User: The target is the cell wall hydrolase SleB domain-containing protein from Caudoviricetes.

Target sequence: MFVEAILWLSLNVHHESRGEPFECQVAVAEVTMRRVDSSYYPSTVKDVVLQPKQFSWTIGKENPADHSIITFTDALAALEGYSNYLSGNTITSTELHYARKEVDNYWTRKMHKTYACGNHQFYDNGGRP

Starting minibinder: MRRDRRRRRRRRRRRRRSLAMLNALIRIMKAWYKALQKGGGSEDFSREALTVMLDMLEKIEKQ

Modelled complex:
């Protein structure tokens, strides 16, 4: 579902990149879509966003689909990221992961640092999760 | 096999058309937002613009 995908993408952009530059919000949307396209992840935006332990903002939420919090900027970034991914004209390349720049754990040390914007660092693992 | 090719052709044409309409929507929404930022847009406009965007996305999906 096209509209449903944009709404879920907007929710993820909202919670994952609040206060970041617009380009960073677009990059988050691109990574989310890249997961949807990957055989390592669920095949819908909703299921990718709700995948256990992937996006902390979804934990314990009774109604994670609260569309009233979506801003125009969230939706615009989601739409641009979605369009960029479908056309292949993306600002990210193969990245499936990101974290805040200060995060240091086992996977941030193992994966290759690539694109960065605002307070987000994106990571590549050779196209693997 | 011949059915699969025909289905792929139809899917590809529909996708290309949807993508073109989506890109046009993005350009319009960006220009509209930019223009109103300079004119001192309000929160009511932002909600109205979001509603317009979602309505247009539904129309693109139905194409």

Advisor: All structures and outcomes here are computed predictions, and real binding may differ.

User: What does L22G/L50V/I60A do? Binder Leu22, in helix 1, touches target Phe2, Leu79, Tyr82 and Ser83. In helix 2, Leu50 meets target Ile70 and Ile60 meets target Phe2.

Advisor: Predicted binding is far weaker, and the binder cannot be placed reliably. All three swaps remove hydrophobic bulk, and glycine may also loosen the helix, but their effects cannot be separated. The starting design remains the baseline until a mutant beats it.

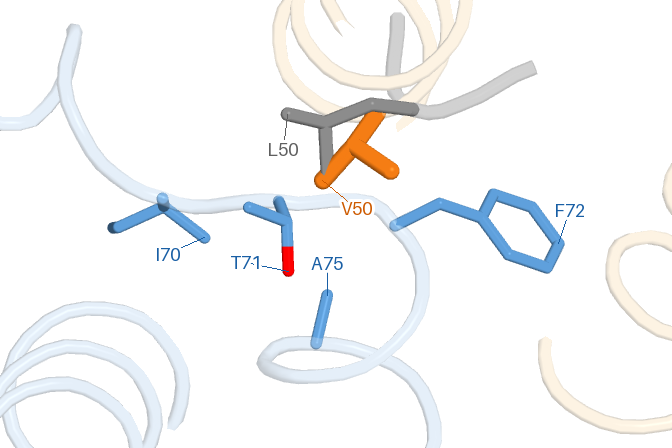
L50V near target Ile70, Thr71, Phe72 and Ala75, with the old side chain gray, the new one orange and target residues blue. Dashes in these pictures mark polar contacts in a single prediction; the text goes by what most predictions agree on, which may be fewer bonds.

User: And L19F? Leu19, in helix 1, rests on target Ser83, Leu86 and Ser87.

Advisor: The prediction is about level. Phenylalanine reaches the same three residues, so the ring seems to add little.

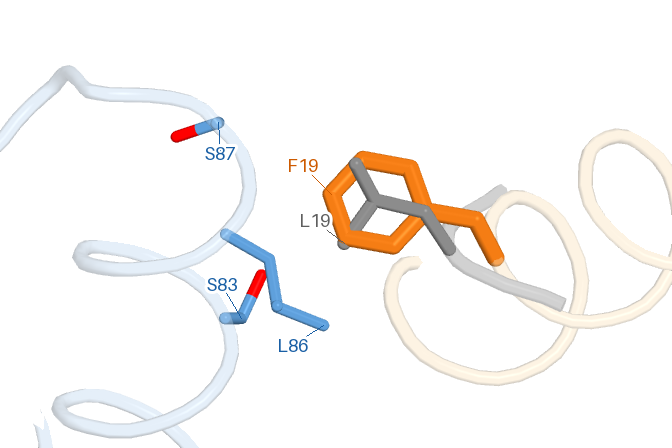
L19F with target Ser83, Leu86 and Ser87.

User: What about M53F? Met53, in helix 2, contacts target Phe72, Ala75, Leu76 and Leu79.

Advisor: It comes out ahead in the prediction and becomes the baseline. Phe53 keeps target Ala75 and Leu79, while binder Trp32 and Leu36 gain target Phe72 and a few other contacts drop away. A rigid ring may fill this hydrophobic patch better than flexible methionine.

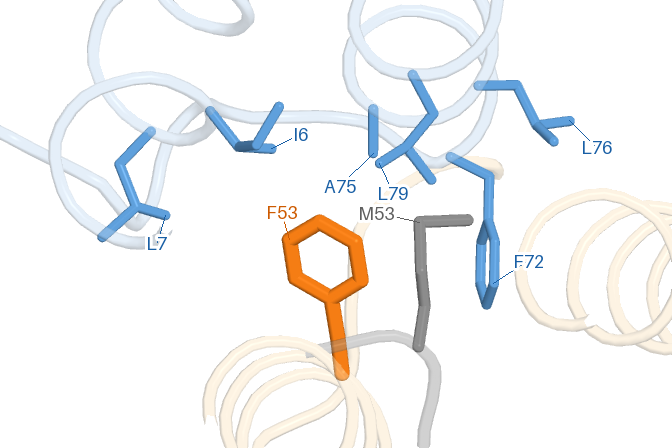
M53F among target Ile6, Leu7, Phe72, Ala75, Leu76 and Leu79.

User: How does M29L fare? Met29, in helix 1, lies against target Phe72 and Leu76.

Advisor: The score is essentially unchanged, so methionine stays. Leucine holds only target Leu76, suggesting that the Phe72 contact is dispensable here.

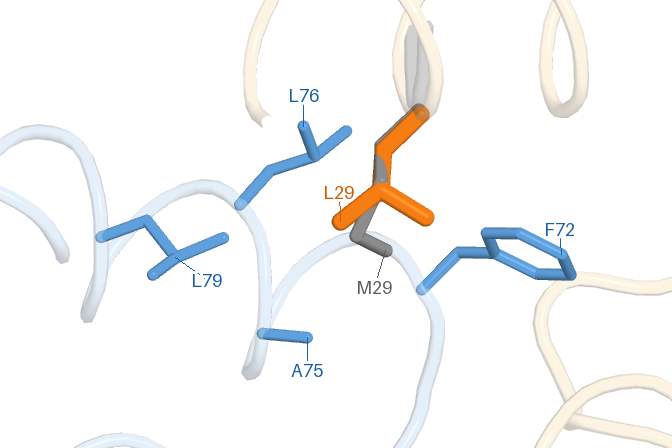
M29L near target Phe72, Ala75, Leu76 and Leu79.

User: And F45A? Phe45, in helix 2, covers target Ile70, Phe72 and Ala75.

Advisor: Predicted binding is weaker. Alanine makes no lasting contact, and binder Glu43 loses its backbone hydrogen bond to target Phe72. New hydrogen bonds from binder Arg47 apparently cannot replace the ring's packing.

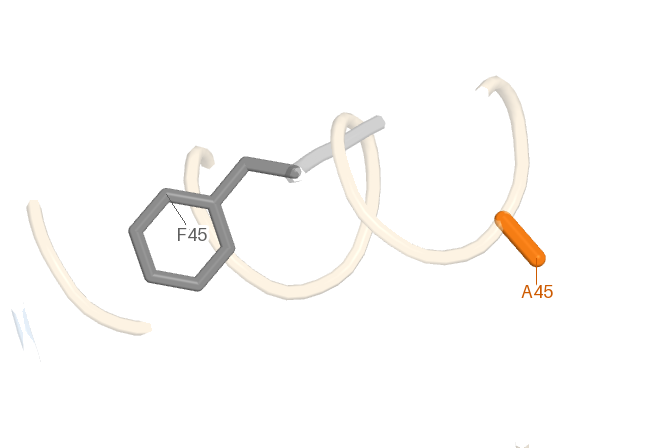
F45A, with the old binder laid onto the new pose and no target residue near enough to draw.

User: What happens with L25Y? Leu25, in helix 1, touches target Leu79.

Advisor: This mutant is inferior by the score. Tyrosine finds no stable partner, and binder Glu61 loses its hydrogen bond to the backbone of target Val3. The larger, more polar ring probably fits poorly.

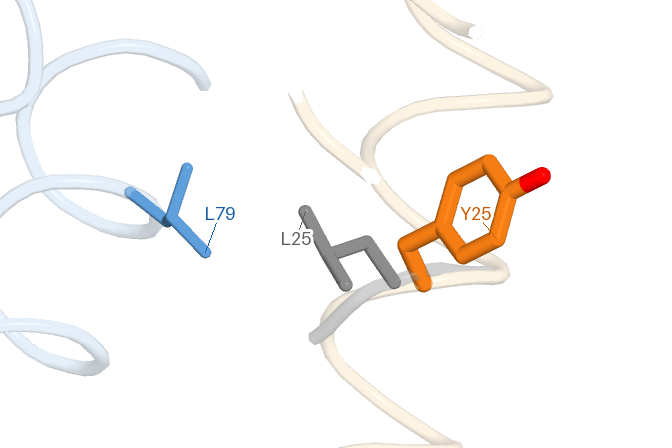
L25Y beside target Leu79.

User: What about M29K, replacing the methionine on target Phe72 and Leu76?

Advisor: It falls behind in the prediction. Lysine forms a salt bridge with target Glu80, but the binder shifts, and its Arg15 and Leu19 lose target Leu86 and Ser83, respectively. The charge probably favors Glu80 over the hydrophobic patch, disturbing the fit.

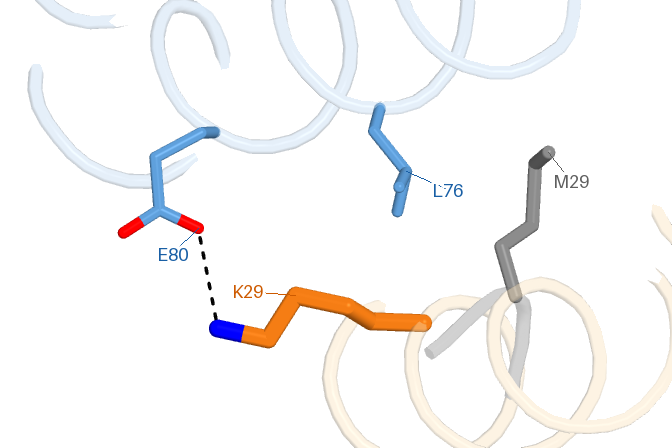
M29K with target Leu76 and Glu80, the old binder laid onto the new pose.

User: And N23Q? Asn23, in helix 1, hydrogen-bonds to target Ser83.

Advisor: Predicted binding is about the same. Glutamine only grazes that serine, so the bond seems to matter little.

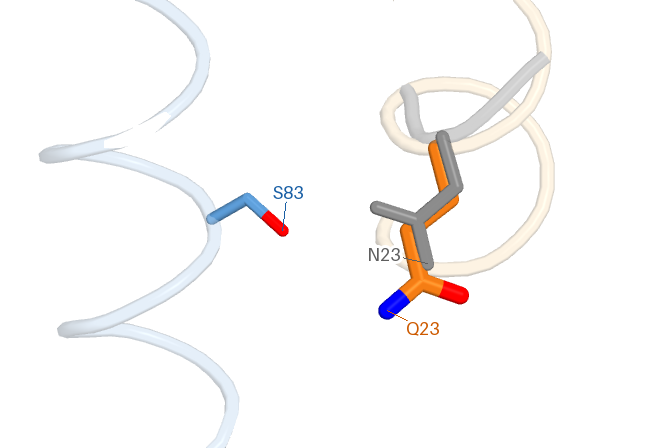
N23Q beside target Ser83.

User: How about E43L/F45T/I60M, all in helix 2? Glu43 shares a backbone hydrogen bond with target Phe72, Phe45 covers target Ile70, Phe72 and Ala75, and Ile60 meets target Phe2.

Advisor: The mutant is far inferior by the score. Leu43 rests on target Phe72 and Met60 keeps target Phe2, but Thr45 has no consistent contact. Losing the ring plausibly contributes, as with F45A, though the other swaps may too.

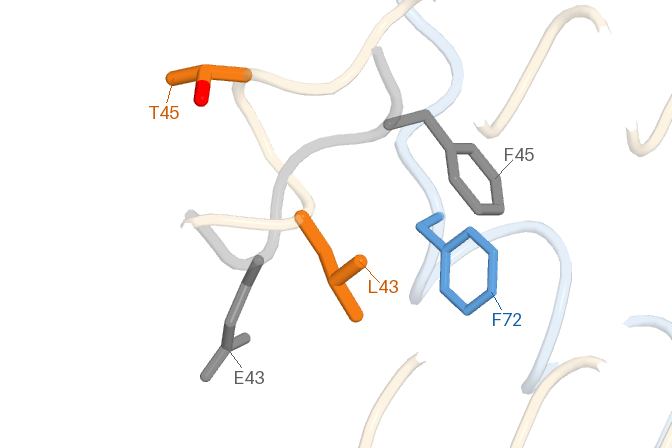
F45T and E43L with target Phe72, the old binder laid onto the new pose.

User: What does M29V/L36Q/L57N do? In helix 1, Met29 touches target Phe72 and Leu76, and Leu36 touches that same Phe72. Leu57, in helix 2, contacts target Phe2, Val3 and Ile6.

Advisor: Predicted binding is much weaker, with no dependable placement. Polar amides replace leucines at two hydrophobic patches, a likely cost, but no swap is isolated.

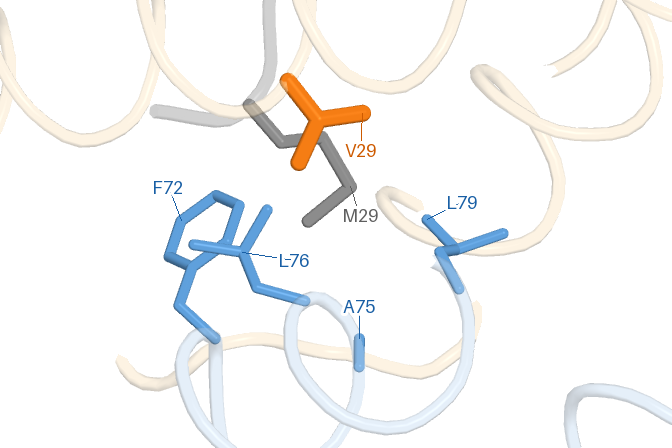
M29V near target Phe72, Ala75, Leu76 and Leu79.

User: And F45Q/L57V/I60K? Phe45 covers target Ile70, Phe72 and Ala75, Leu57 meets target Phe2, Val3 and Ile6, and Ile60 shares that Phe2.

Advisor: It comes out far behind in the prediction, and the binding arrangement is uncertain. Both ends of helix 2 lose hydrophobic bulk, which probably undermines its grip.

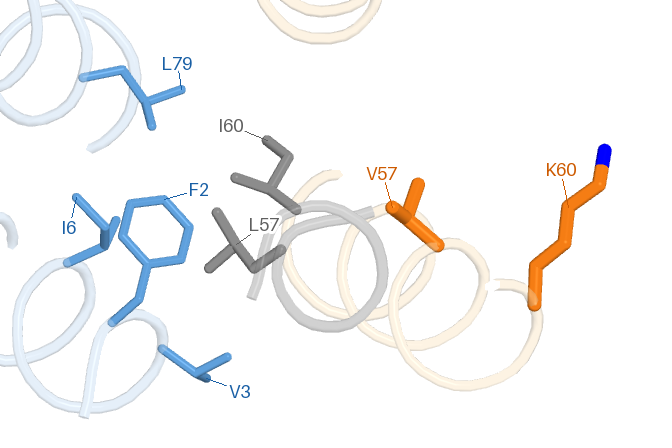
L57V and I60K with target Phe2, Val3, Ile6 and Leu79, the mutant laid onto the earlier design's pose.

User: What about E43R/L54Y/E61D, in helix 2? Glu43 bonds backbone to backbone with target Phe72, and Leu54 touches target Leu7. Glu61 lies against target Phe2 and Val3, hydrogen-bonding to their backbone.

Advisor: Predicted binding is weaker. Tyr54 keeps target Leu7 and adds a hydrogen bond to target His67, but Arg43 only brushes target Phe72, and Asp61 keeps its packing without the hydrogen bonds. Aspartate may be too short, though the swaps cannot be judged separately.

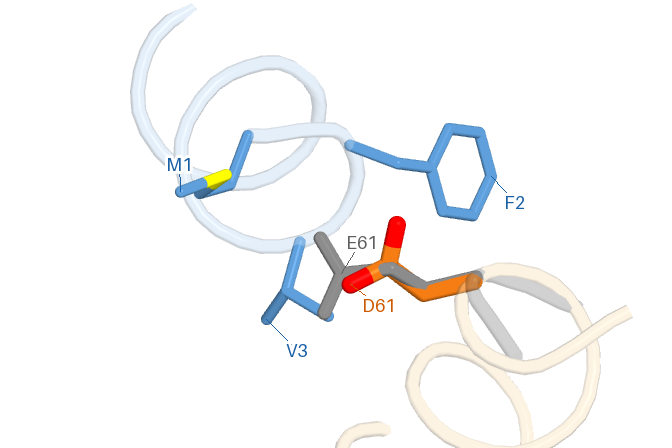
E61D with target Met1, Phe2 and Val3.

User: And M29L/D44L/F53M? Met29 touches target Phe72 and Leu76, Asp44 in helix 2 skims target Thr71 and Phe72, and Phe53 sits on target Ala75 and Leu79.

Advisor: This one is inferior by the score. Leu29 keeps both partners, Leu44 has no stable one, and Met53 regains its original contacts. Since M29L alone is neutral, undoing M53F is a likely cause, although D44L may contribute.

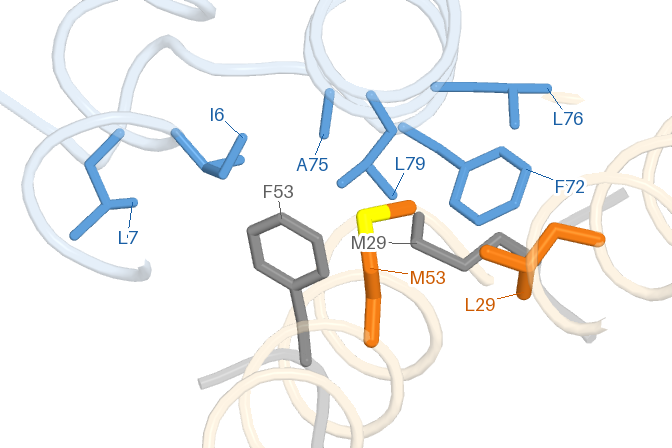
F53M and M29L among target Ile6, Leu7, Phe72, Ala75, Leu76 and Leu79.

User: How does I26V/D44A/F45Q fare? Ile26, in helix 1, contacts target Leu79 and Glu80. Asp44 skims target Thr71 and Phe72, and Phe45 covers target Ile70, Phe72 and Ala75.

Advisor: It lands far behind in the prediction. Val26 keeps both partners, but Ala44 and Gln45 hold none, and binder Trp32, Leu36 and Glu43 all lose target Phe72. The missing ring is again a suspect, though not isolated here.

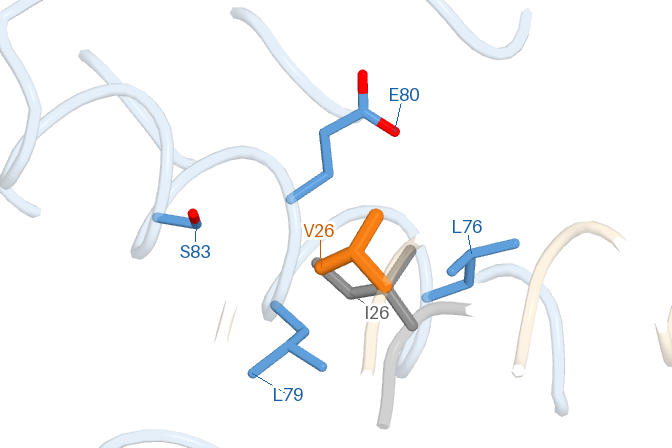
I26V near target Leu76, Leu79, Glu80 and Ser83.

User: What about M29S, again replacing the methionine on target Phe72 and Leu76?

Advisor: Predicted binding is stronger, making this the baseline. Serine keeps both partners. Binder Ala49 gains target Phe72 and binder Leu50 gains target Thr71, while binder Tyr33 loses that Phe72. With leucine neutral and lysine unfavorable, a small uncharged side chain may let the helices settle better.

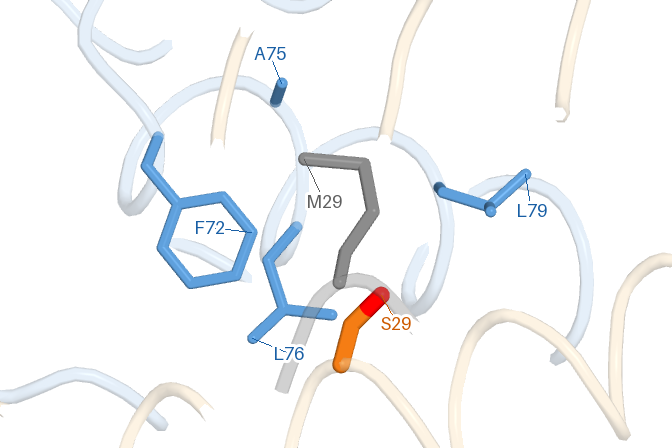
M29S near target Phe72, Ala75, Leu76 and Leu79.

User: And Y33M? Tyr33, in helix 1, now touches target Thr73 and Leu76.

Advisor: It roughly ties in the prediction, so the baseline stands. Methionine keeps target Leu76 and trades Thr73 for Phe22, apparently an even exchange.

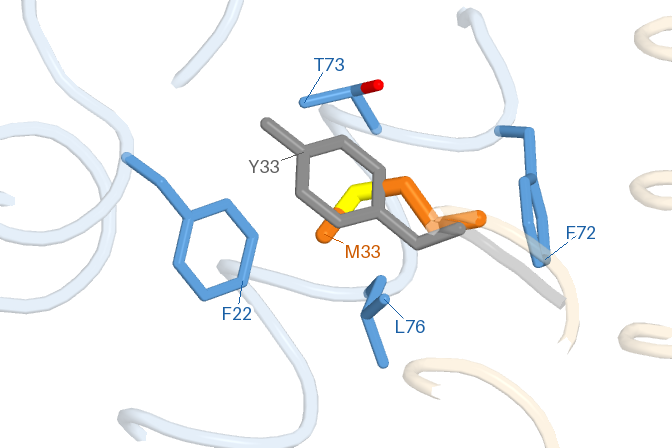
Y33M with target Phe22, Phe72, Thr73 and Leu76.

User: What does S18Q/I26V/Y33M do, all in helix 1? Ser18 has no lasting contact, Ile26 meets target Leu79 and Glu80, and Tyr33 meets target Thr73 and Leu76.

Advisor: The mutant is superior by the score and becomes the baseline. Gln18 grazes target Phe2, Val26 keeps its partners, and Met33 reaches target Phe22 and Leu76. Binder Lys30 gains packing against target Glu80, while binder Asn23 and Arg47 lose hydrogen bonds. Y33M alone is neutral, so the gain presumably needs one or both other swaps, but the contacts do not clearly explain it.

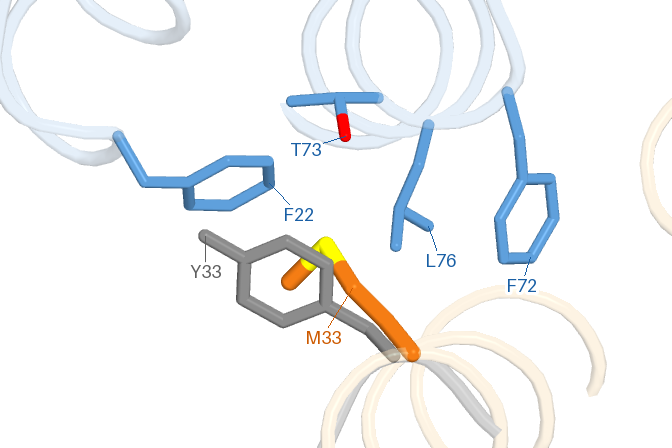
Y33M with target Phe22, Phe72, Thr73 and Leu76.

User: Which design is best overall?

Advisor: That last mutant, carrying S18Q/I26V/M29S/Y33M/M53F. Its predicted binding is far stronger than the starting design's, and its interface is modelled with confidence.

Final sequence: MRRDRRRRRRRRRRRRRQLAMLNALVRISKAWMKALQKGGGSEDFSREALTVFLDMLEKIEKQ

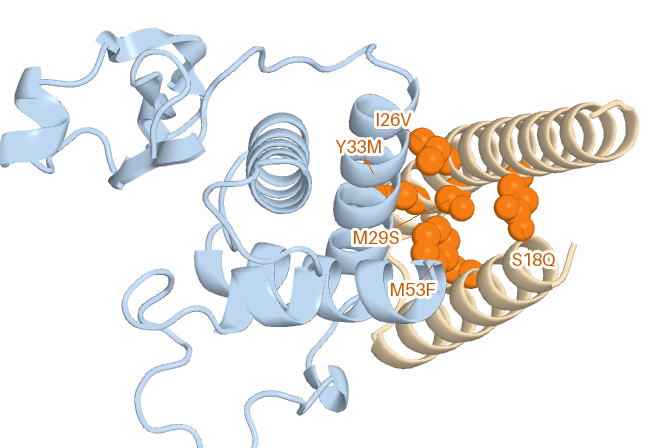
The final complex, with the target pale blue, the binder pale orange and side chains that differ from the start as orange spheres.

User: What does this target want from a binder?

Advisor: The predictions favor two helices covering a largely hydrophobic surface. At its center, target Phe72, Ala75, Leu76 and Leu79 suit an aromatic ring at binder position 53, a small uncharged residue at 29 and leucine over tyrosine at 25. Binder Leu22 and Val26 also cover target Leu79, while binder Trp32, Leu36, Ala49 and Leu50 surround target Phe72.

Around target Phe2, Val3, Ile6 and Leu7, the favored design keeps hydrophobic binder Leu54, Leu57 and Ile60, though these are only changed in combinations. Binder Glu61 hydrogen-bonds to the target's N-terminal backbone, and binder Lys30 pairs with target Glu80. Binder positions 19, 23 and 33 tolerate the swaps tried.

The predictions disfavor lysine at binder position 29 and shrinking or adding polarity to several hydrophobic contacts at once. They also favor keeping binder Phe45: it is not among the final design's main contacts, yet every mutant replacing it falls behind.